Tuning an antibody Fv against an excisionase

The target is an excisionase from Enterobacterales, a member of a class of small proteins that help remove integrated DNA from a bacterial chromosome. The site bound here combines a helical segment with the loops that follow it, and presents both hydrophobic and charged side chains. All the structures and binding outcomes below come from computer models of the complex, and none has been measured.

Target sequence: MSQVIFNEEWIVEAKLTERTGLSSGQIKSYRLKSWVNGIHFKYVTADGRTESEKGLAWYNYPKINHFIKDA

Starting antibody: VH: QVQLVQSGAEVKKPGSSVKVSCKASGGSIRNHATSWVRQAPGQGLEWMGGIYPKYDATNYAQKFQGRVTITADESTSTAYMELSSLRSEDTAVYYCARLDLGYDPSEDRRLKKLDIWGQGTTVTVSS VL: QSALTQPASVSASPGQSITISCTGTSSNIGGNNYISWYQQHPGKAPKLLIFDVSNRPSGVSHRFSGSKSGNTASLTISGLQAEDEADYYCASLGEGSKAVFGTGTKVTVL

Co-folded model of the target and the binder:
């Protein structure tokens, strides 16, 4: 039986807050000023579309850690 | 200010490859995405792909996946686009363009624009 | 990826106003405010006119304005002048460096 190993960690805001201690306001400020849509985060609608900012934000945790490390 | 200066015109045979350069004069390519856009004679603009060097992020249009390679050399502030397995329909002017990401504090929102374009590189593919 | 639909050509006399439409989907136009417009004179690179639907960069004439309704973005050129004779392209800017361009509109000043 093969195992699927996922190397990506896409997480919602609540989990990002839990792991980083960032507030909702701080996360928004990073999205608008520093992080890049399609790299550090993306918007995903309930039906899976990603080009609309009306979706729920998902965050790429390894990319966010890399951003902080390099800052 | 920052200018994008591209390599000169090229004439190529079918089946060969071309590599077009795009140098950012008066600035750096690290903190901006560089997009590649082509325009066949009498046709419109067509996005091919782009690179965001700071984040080691490269995207390609599905049409060009497997034939296009986009790279950057931050030490020379130069982006490159290489298109392989050339055909006559690849005859076009190839542009690089800078994607600028800004912030509007009055609207509390992200801004996006392709604000700086290279002069274009004509690639002619003929037998 | 399908191009955004623009009329092939639009013409008007000097001093008149024209509007160029740019129609896409709910994903690339309706739900996306990163819409820009570019002017291209023959033999020249495109030049940014409008970004983020309606924002005008410094140095671009106030005669150019942009708007969006539903899945259609629009560029309006008021007070049409001879130098406005050019090709015009809309674009929808997506994730990362991704862009979808319109089919282009040739503007002729009569």
């Amino acid at each position: 039986m093969s195992q699927v190993i996922f190397n990506e960690e896409w997480i919602v805001e609540a989990k990002l807050t839990e792991r980083t201690g960032l507030s909702s306001g701080q996360i928004k400020s990073y999205r608008l000023k520093s992080w890049v849509n399609g790299i550090h985060f993306k918007y995903v609608t309930a039906d899976g579309r990603t080009e609309s900012e009306k979706g729920l934000a998902w965050y790429n945790y390894p990319k966010i850690n890399h951003f902080i490390k390099d800052a | 200010q920052v200018q994008l200066v591209q390599s000169g015109a090229e004439v190529k045979k079918p089946g060969s490859s071309v590599k077009v350069s795009c140098k950012a004069s008066g600035g750096s390519i690290r903190n901006h995405a560089t997009s590649w856009v082509r325009q066949a004679p009498g046709q419109g603009l067509e996005w091919m792909g782009g690179i965001y060097p700071k984040y080691d992020a490269t995207n390609y249009a599905q049409k060009f996946q497997g034939r296009v390679t986009i790279t950057a050399d931050e030490s020379t502030s130069t982006a490159y686009m290489e298109l392989s397995s050339l055909r006559s329909e690849d005859t076009a002017v190839y542009y690089c363009a800078r994607l600028d990401l800004g912030y509007d504090p009055s609207e509390d929102r992200r801004l996006k624009k392709l604000d700086i374009w290279g002069q274009g590189t004509t690639v002619t593919v003929s037998s | 990826q399908s191009a955004l639909t623009q009329p092939a050509s639009v013409s008007a006399s000097p001093g008149q106003s024209i509007t160029i439409s740019c129609t896409g989907t709910s994903s690339n136009i309706g739900g996306n405010n990163y819409i820009s417009w570019y002017q291209q004179h023959p033999g020249k690179a495109p030049k940014l006119l409008i970004f983020d639907v309606s924002n005008r960069p410094s140095g671009v004439s106030h005669r150019f304005s942009g708007s969006k309704s539903g899945n259609t973005a629009s560029l309006t050129i008021s007070g049409l002048q001879a130098e406005d004779e050019a090709d015009y392209y809309c674009a929808s800017l997506g994730e990362g460096s991704k862009a979808v361009f319109g089919t282009g509109t040739k503007v002729t000043v009569l």

Residues are numbered sequentially along each chain, without a standard antibody scheme. At the start, the heavy chain lies against target Leu32, Lys33, Val36, Ile39 and His40 and pairs with Lys28. The light chain meets target Asn37, Gly38, Thr50, Glu51 and Glu53. Each variant adds one mutation to the current lead, which is initially the starting antibody.

The first variant carries light-chain Gly96Asn, in CDR-L3, and its predicted affinity is higher than that of the starting antibody. Glycine forms a backbone-to-backbone hydrogen bond with target Asn37. Asparagine keeps that bond and also packs against target Gly38 and Ile39. The gain plausibly comes from adding contact surface without disturbing the backbone pairing. This variant becomes the current lead.

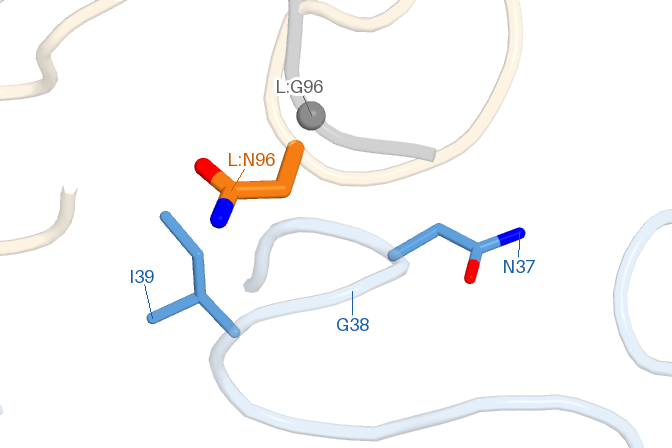
Light-chain Gly96Asn beside target Asn37, Gly38 and Ile39, with the old residue in gray, the new one in orange and the target residues in blue. Throughout, dashed lines are the polar contacts of just the one model drawn; the description keeps to bonds found in a majority of the models.

Computationally, the antibody carrying light-chain Ser27His, in CDR-L1, binds comparably to the current lead. Serine rests against target Glu51, whereas histidine packs against target Arg49 and hydrogen bonds to it. Elsewhere, heavy-chain Tyr55 picks up a contact with target Phe67. Trading one partner for another appears to bring no net benefit here, and the lead is unchanged.

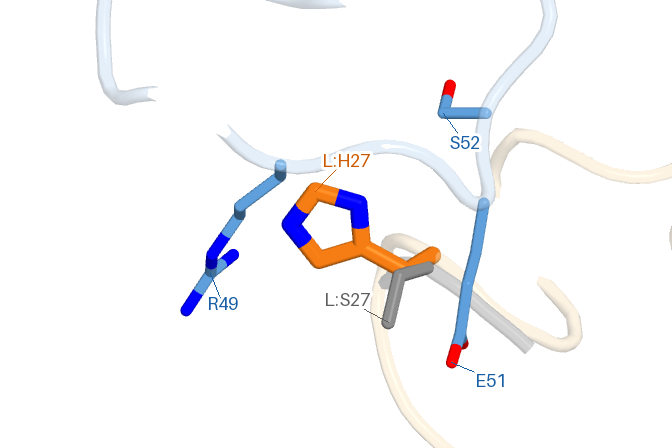
Light-chain Ser27His with target Arg49, Glu51 and Ser52.

Set against the current lead, light-chain Tyr34Glu, also in CDR-L1, shows inferior predicted binding. Tyrosine packs against target Glu53 and hydrogen bonds to it, while glutamate makes no lasting contact with the target. The mutation removes a hydrogen bond donor and puts a negative charge near another, which probably explains the loss.

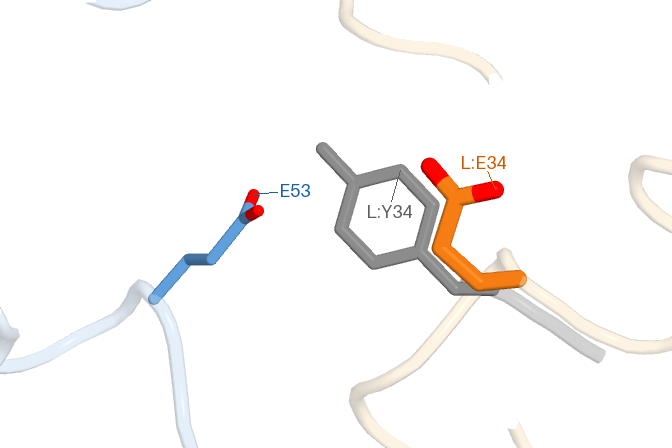
Light-chain Tyr34Glu with target Glu53.

With heavy-chain Arg110Gln, in CDR-H3, the expected affinity is lower than the lead's. Arginine packs against target Leu32 and donates hydrogen bonds to the backbone of Leu32 and Trp35. The glutamine variant cannot be placed reliably, so its contacts are unknown. A shorter, neutral side chain is presumably less able to reach and hold several backbone carbonyls at once.

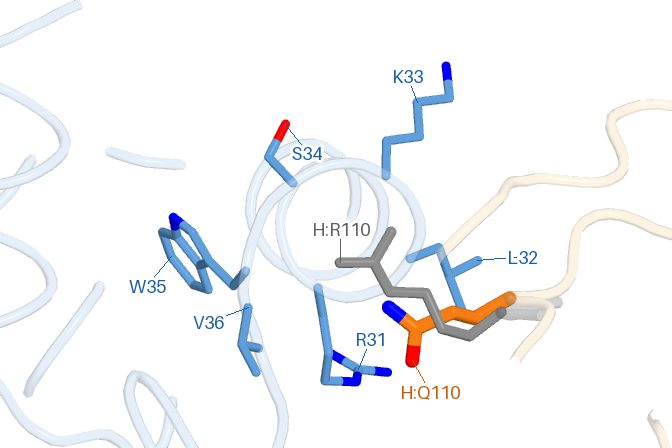
Heavy-chain Arg110Gln with the target stretch from Arg31 to Val36.

In the model, heavy-chain Tyr103Leu, in the same loop, compares very unfavorably with the current lead. Tyrosine packs against target Leu32 and Lys33, where a flat ring can cover both the leucine and the hydrocarbon stem of the lysine. The variant yields no dependable binding geometry. Since leucine is also hydrophobic, the result suggests that hydrophobicity alone is not enough at this position.

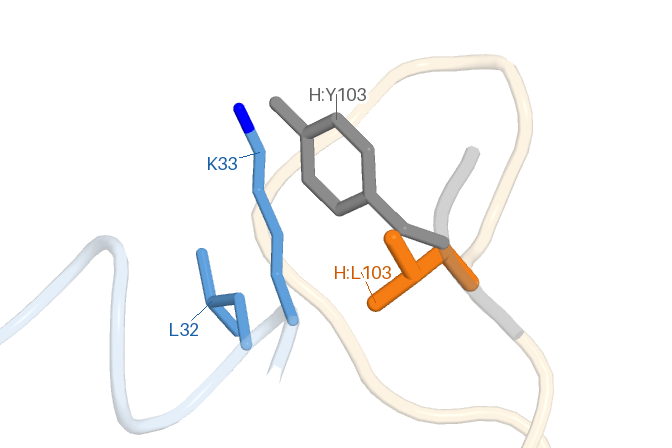
Heavy-chain Tyr103Leu with target Leu32 and Lys33.

The heavy-chain Asp108Leu variant, again in CDR-H3, is predicted to bind less well than the lead. Aspartate forms a salt bridge with target Lys28, whereas leucine only grazes target Leu32. Heavy-chain Tyr55 gains a hydrogen bond to the backbone of target Ser34, but this apparently does not make up for the missing charge pair.

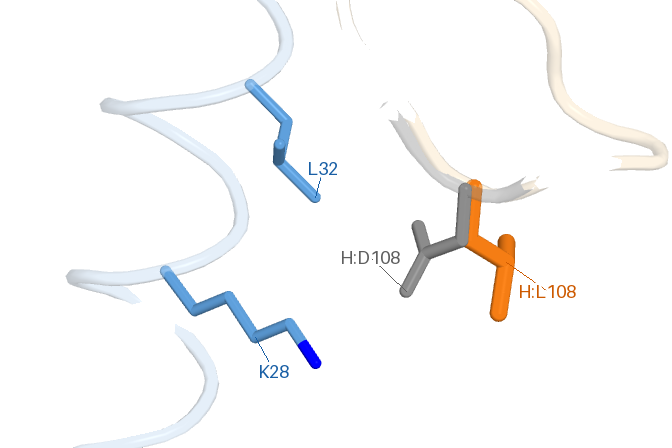
Heavy-chain Asp108Leu with target Lys28 and Leu32.

For light-chain Tyr34Lys, the computed affinity is higher than that of the current lead. The hydrogen bond and packing of tyrosine against target Glu53 give way to a salt bridge with the same residue. Light-chain Gly31 also gains a backbone-to-backbone hydrogen bond with Glu53, although light-chain Asn96 loses its contact with target Gly38. Read alongside the glutamate variant, this points to charge complementarity at position 34. The new lead carries light-chain Gly96Asn and Tyr34Lys.

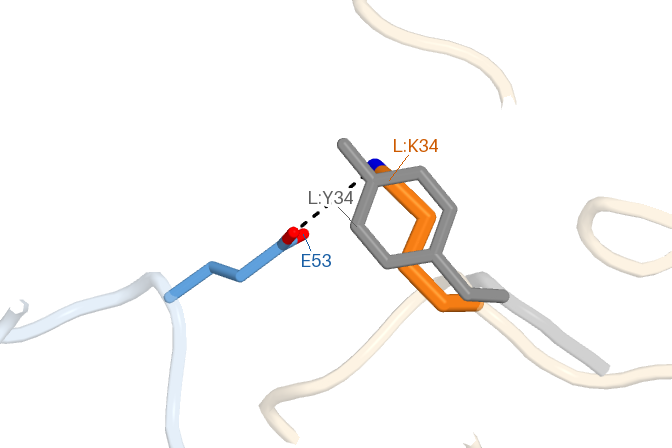
Light-chain Tyr34Lys with target Glu53.

Computationally, the antibody with heavy-chain Tyr103Arg binds much less favorably than this lead. The tyrosine's packing against target Leu32 and Lys33 is given up, and no trustworthy arrangement emerges for the variant. Arginine has a flat end group but no aromatic ring, and its positive charge may be an added burden next to Lys33.

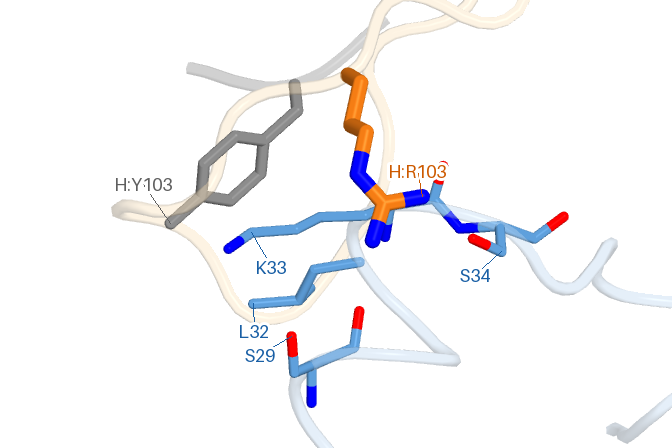
Heavy-chain Tyr103Arg, laid onto the earlier design's pose, with target Ser29, Leu32, Lys33 and Ser34.

When heavy-chain Tyr103Met is set against the lead, its modeled binding is far inferior. Methionine is uncharged and flexible, so it could in principle mold itself to target Leu32 and Lys33, yet the complex is again too uncertain to show contacts. With branched, charged and flexible replacements all faring badly, the likeliest common cause is loss of the tyrosine's broad, rigid ring.

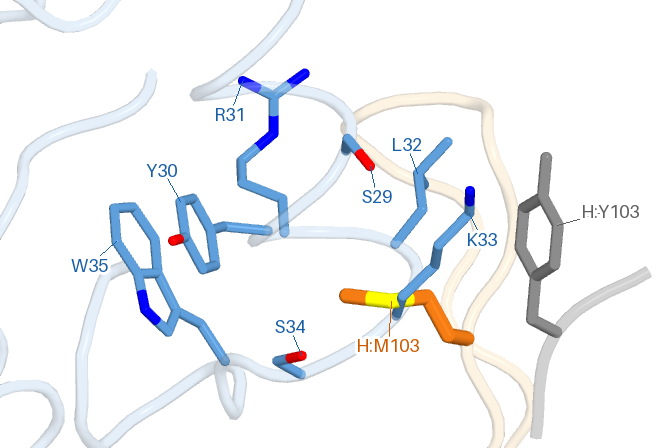
Heavy-chain Tyr103Met, laid onto the earlier design's pose, with the target stretch from Ser29 to Trp35.

Next door, heavy-chain Gly102Tyr leaves the predicted affinity about the same as the lead's. Glycine only brushes target Leu32, and the much larger tyrosine finds no consistent partner on the target. Heavy-chain Arg110 gains a hydrogen bond to the backbone of target Arg31 but stops packing against Lys33. Light-chain Asn96 loses contact with target Ile39, and light-chain Lys98 loses its salt bridge with target Glu51. The position seems to tolerate bulk without profiting from it, and the mutation is not kept.

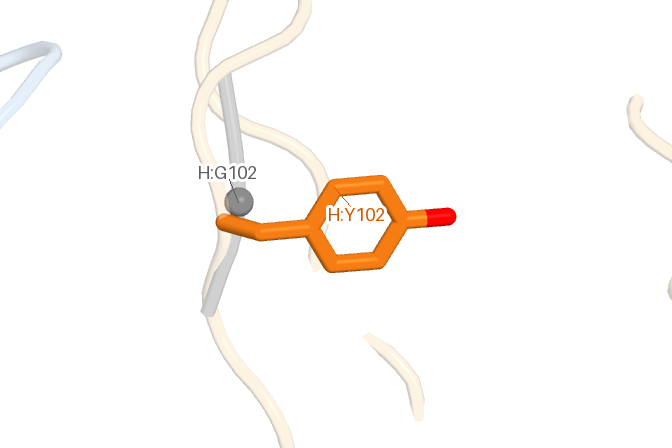
Heavy-chain Gly102Tyr, with no target residue near enough to be drawn.

In the model, light-chain Asn32Gly, in CDR-L1, compares unfavorably with the current lead. Asparagine lightly touches target Glu51 and Glu53, and glycine retains only the faint contact with Glu53. So small a change in contacts does not readily explain the outcome. One possibility is that glycine loosens the loop that presents light-chain Gly31 and Lys34 to the target.

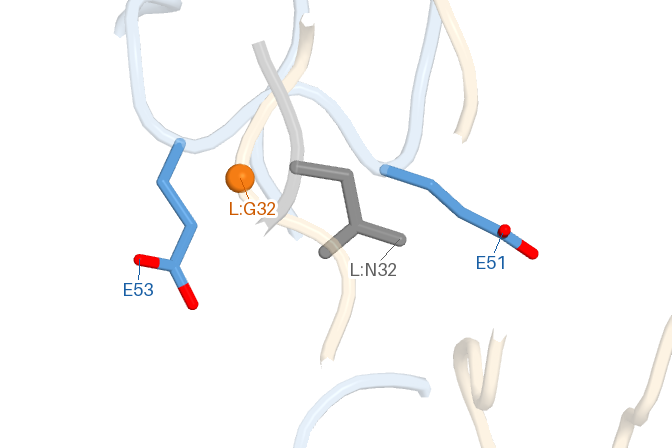
Light-chain Asn32Gly with target Glu51 and Glu53.

Heavy-chain Tyr55Arg, in CDR-H2, gives far weaker predicted binding than the lead. Tyrosine packs against target Val36, Ile39 and His40, and its backbone hydrogen bonds to target Lys63. No credible docking is obtained with arginine. A charged, flexible side chain is probably a poor cover for this largely hydrophobic patch, particularly with a lysine nearby.

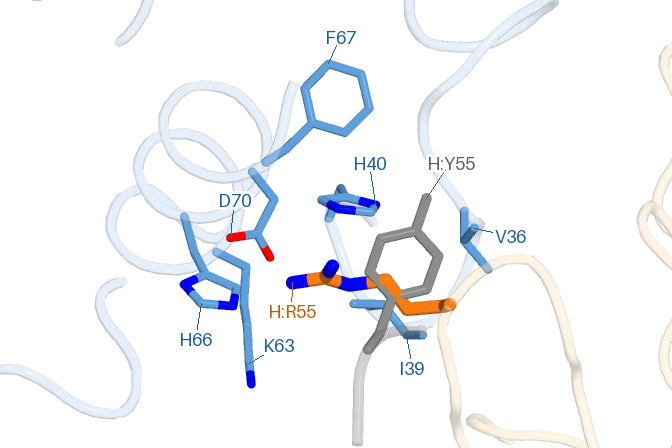
Heavy-chain Tyr55Arg with target residues including Val36, Ile39, His40 and Lys63.

With light-chain Lys34Leu, the expected affinity is lower than the lead's. The salt bridge with target Glu53 disappears, and leucine makes no persistent contact in its place. Light-chain Gly31 also loses its backbone bond to Glu53, while heavy-chain Leu101 and Arg110 stop packing against target Val36 and Lys33, respectively. The series at position 34 suggests that Glu53 needs a hydrogen bond donor, preferably a positively charged one.

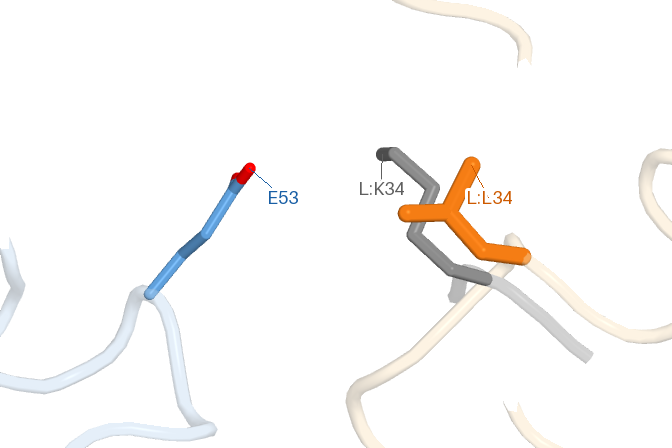
Light-chain Lys34Leu with target Glu53.

Computationally, the antibody carrying heavy-chain Asp108Trp binds much less favorably than the current lead. Tryptophan packs against target Lys28 and Leu32, but the salt bridge with Lys28 is gone, as is the packing of heavy-chain Arg110 against target Lys33. Both hydrophobic replacements at position 108 remove the negative charge, which appears to matter more than added surface. The bulky ring may also disturb its neighbors.

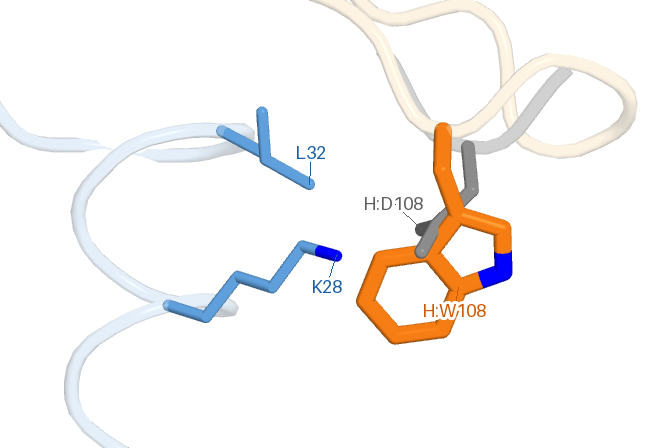
Heavy-chain Asp108Trp with target Lys28 and Leu32.

Light-chain Ser27His is now made in the lead that contains light-chain Lys34, and its predicted binding is far superior to that lead's. Serine here only skims target Glu51 and Ser52, whereas histidine packs against target Thr45, Arg49 and Ser52. Light-chain Asn33 gains a backbone hydrogen bond to target Glu53. These gains apparently outweigh the loss of heavy-chain Arg110's packing on target Lys33 and of light-chain Lys98's salt bridge with target Glu51.

The same mutation made little difference earlier, and the two backgrounds differ only by Tyr34Lys. Lysine may seat CDR-L1 so that histidine can reach a broader surface. A neutral mutation can therefore be worth retesting once its loop has changed. This variant becomes the current lead.

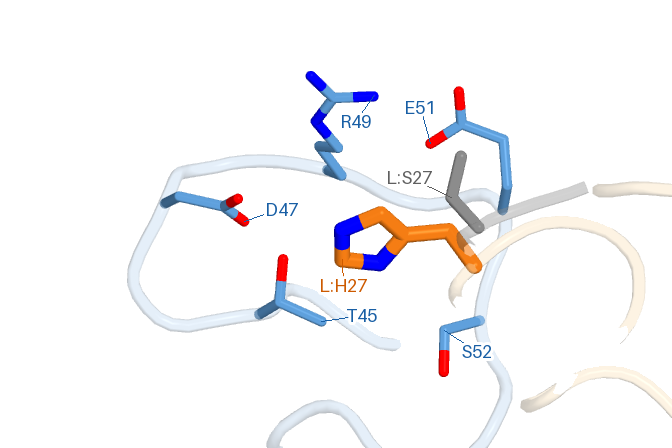
Light-chain Ser27His with target Thr45, Asp47, Arg49, Glu51 and Ser52.

For light-chain Glu95Phe, in CDR-L3, the computed affinity is lower than the lead's. Glutamate packs against target Asn37 and Gly38 and hydrogen bonds to Thr50. Phenylalanine touches the same residues but cannot form that bond. In this polar setting, extra packing seems an inadequate substitute, and the lead stands.

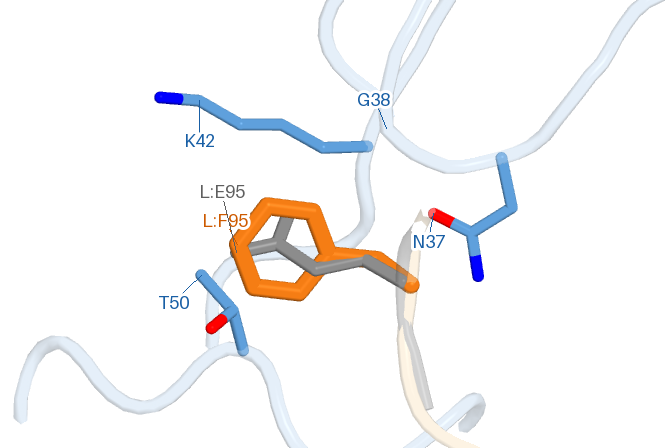
Light-chain Glu95Phe with target Asn37, Gly38, Lys42 and Thr50.

The best design overall carries light-chain Ser27His, Tyr34Lys and Gly96Asn, with the heavy chain unchanged. It is predicted to bind far better than the starting antibody, and its interface is modeled with confidence.

Final antibody: VH: QVQLVQSGAEVKKPGSSVKVSCKASGGSIRNHATSWVRQAPGQGLEWMGGIYPKYDATNYAQKFQGRVTITADESTSTAYMELSSLRSEDTAVYYCARLDLGYDPSEDRRLKKLDIWGQGTTVTVSS VL: QSALTQPASVSASPGQSITISCTGTSHNIGGNNKISWYQQHPGKAPKLLIFDVSNRPSGVSHRFSGSKSGNTASLTISGLQAEDEADYYCASLGENSKAVFGTGTKVTVL

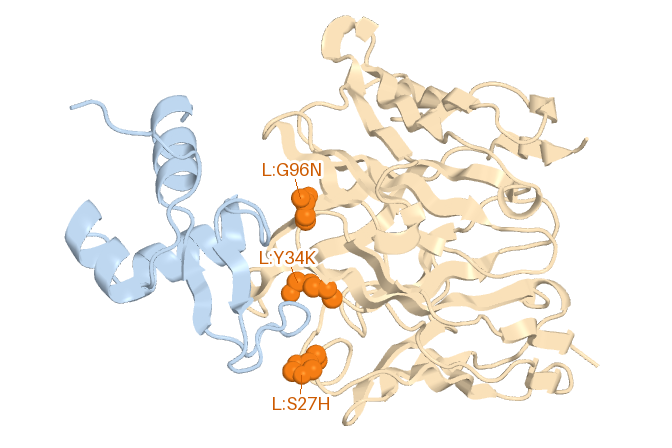
The whole final complex, with the target in pale blue, the antibody in pale orange and the side chains that differ from the start as orange spheres.

The predictions favor keeping the heavy chain's core contacts. Tyr103 covers target Leu32 and Lys33, and Tyr55 covers target Val36, Ile39 and His40, with heavy-chain Tyr52, Ala57 and Leu101 packing alongside. Both tested tyrosines appear to need their rings. Heavy-chain position 108 favors a negative charge opposite target Lys28, and position 110 favors arginine, whose long hydrogen bond donor reaches the target backbone around Trp35.

On the light chain, the predictions favor lysine at 34 against target Glu53, together with histidine at 27 against target Thr45, Arg49 and Ser52. They also favor glutamate at 95 to hydrogen bond with target Thr50, and asparagine at 96, which preserves the backbone bond to target Asn37. They argue against nonaromatic replacements for the two heavy-chain tyrosines, an acidic residue facing Glu53, glycine at light-chain 32, and trading salt bridges or hydrogen bonds for hydrophobic bulk.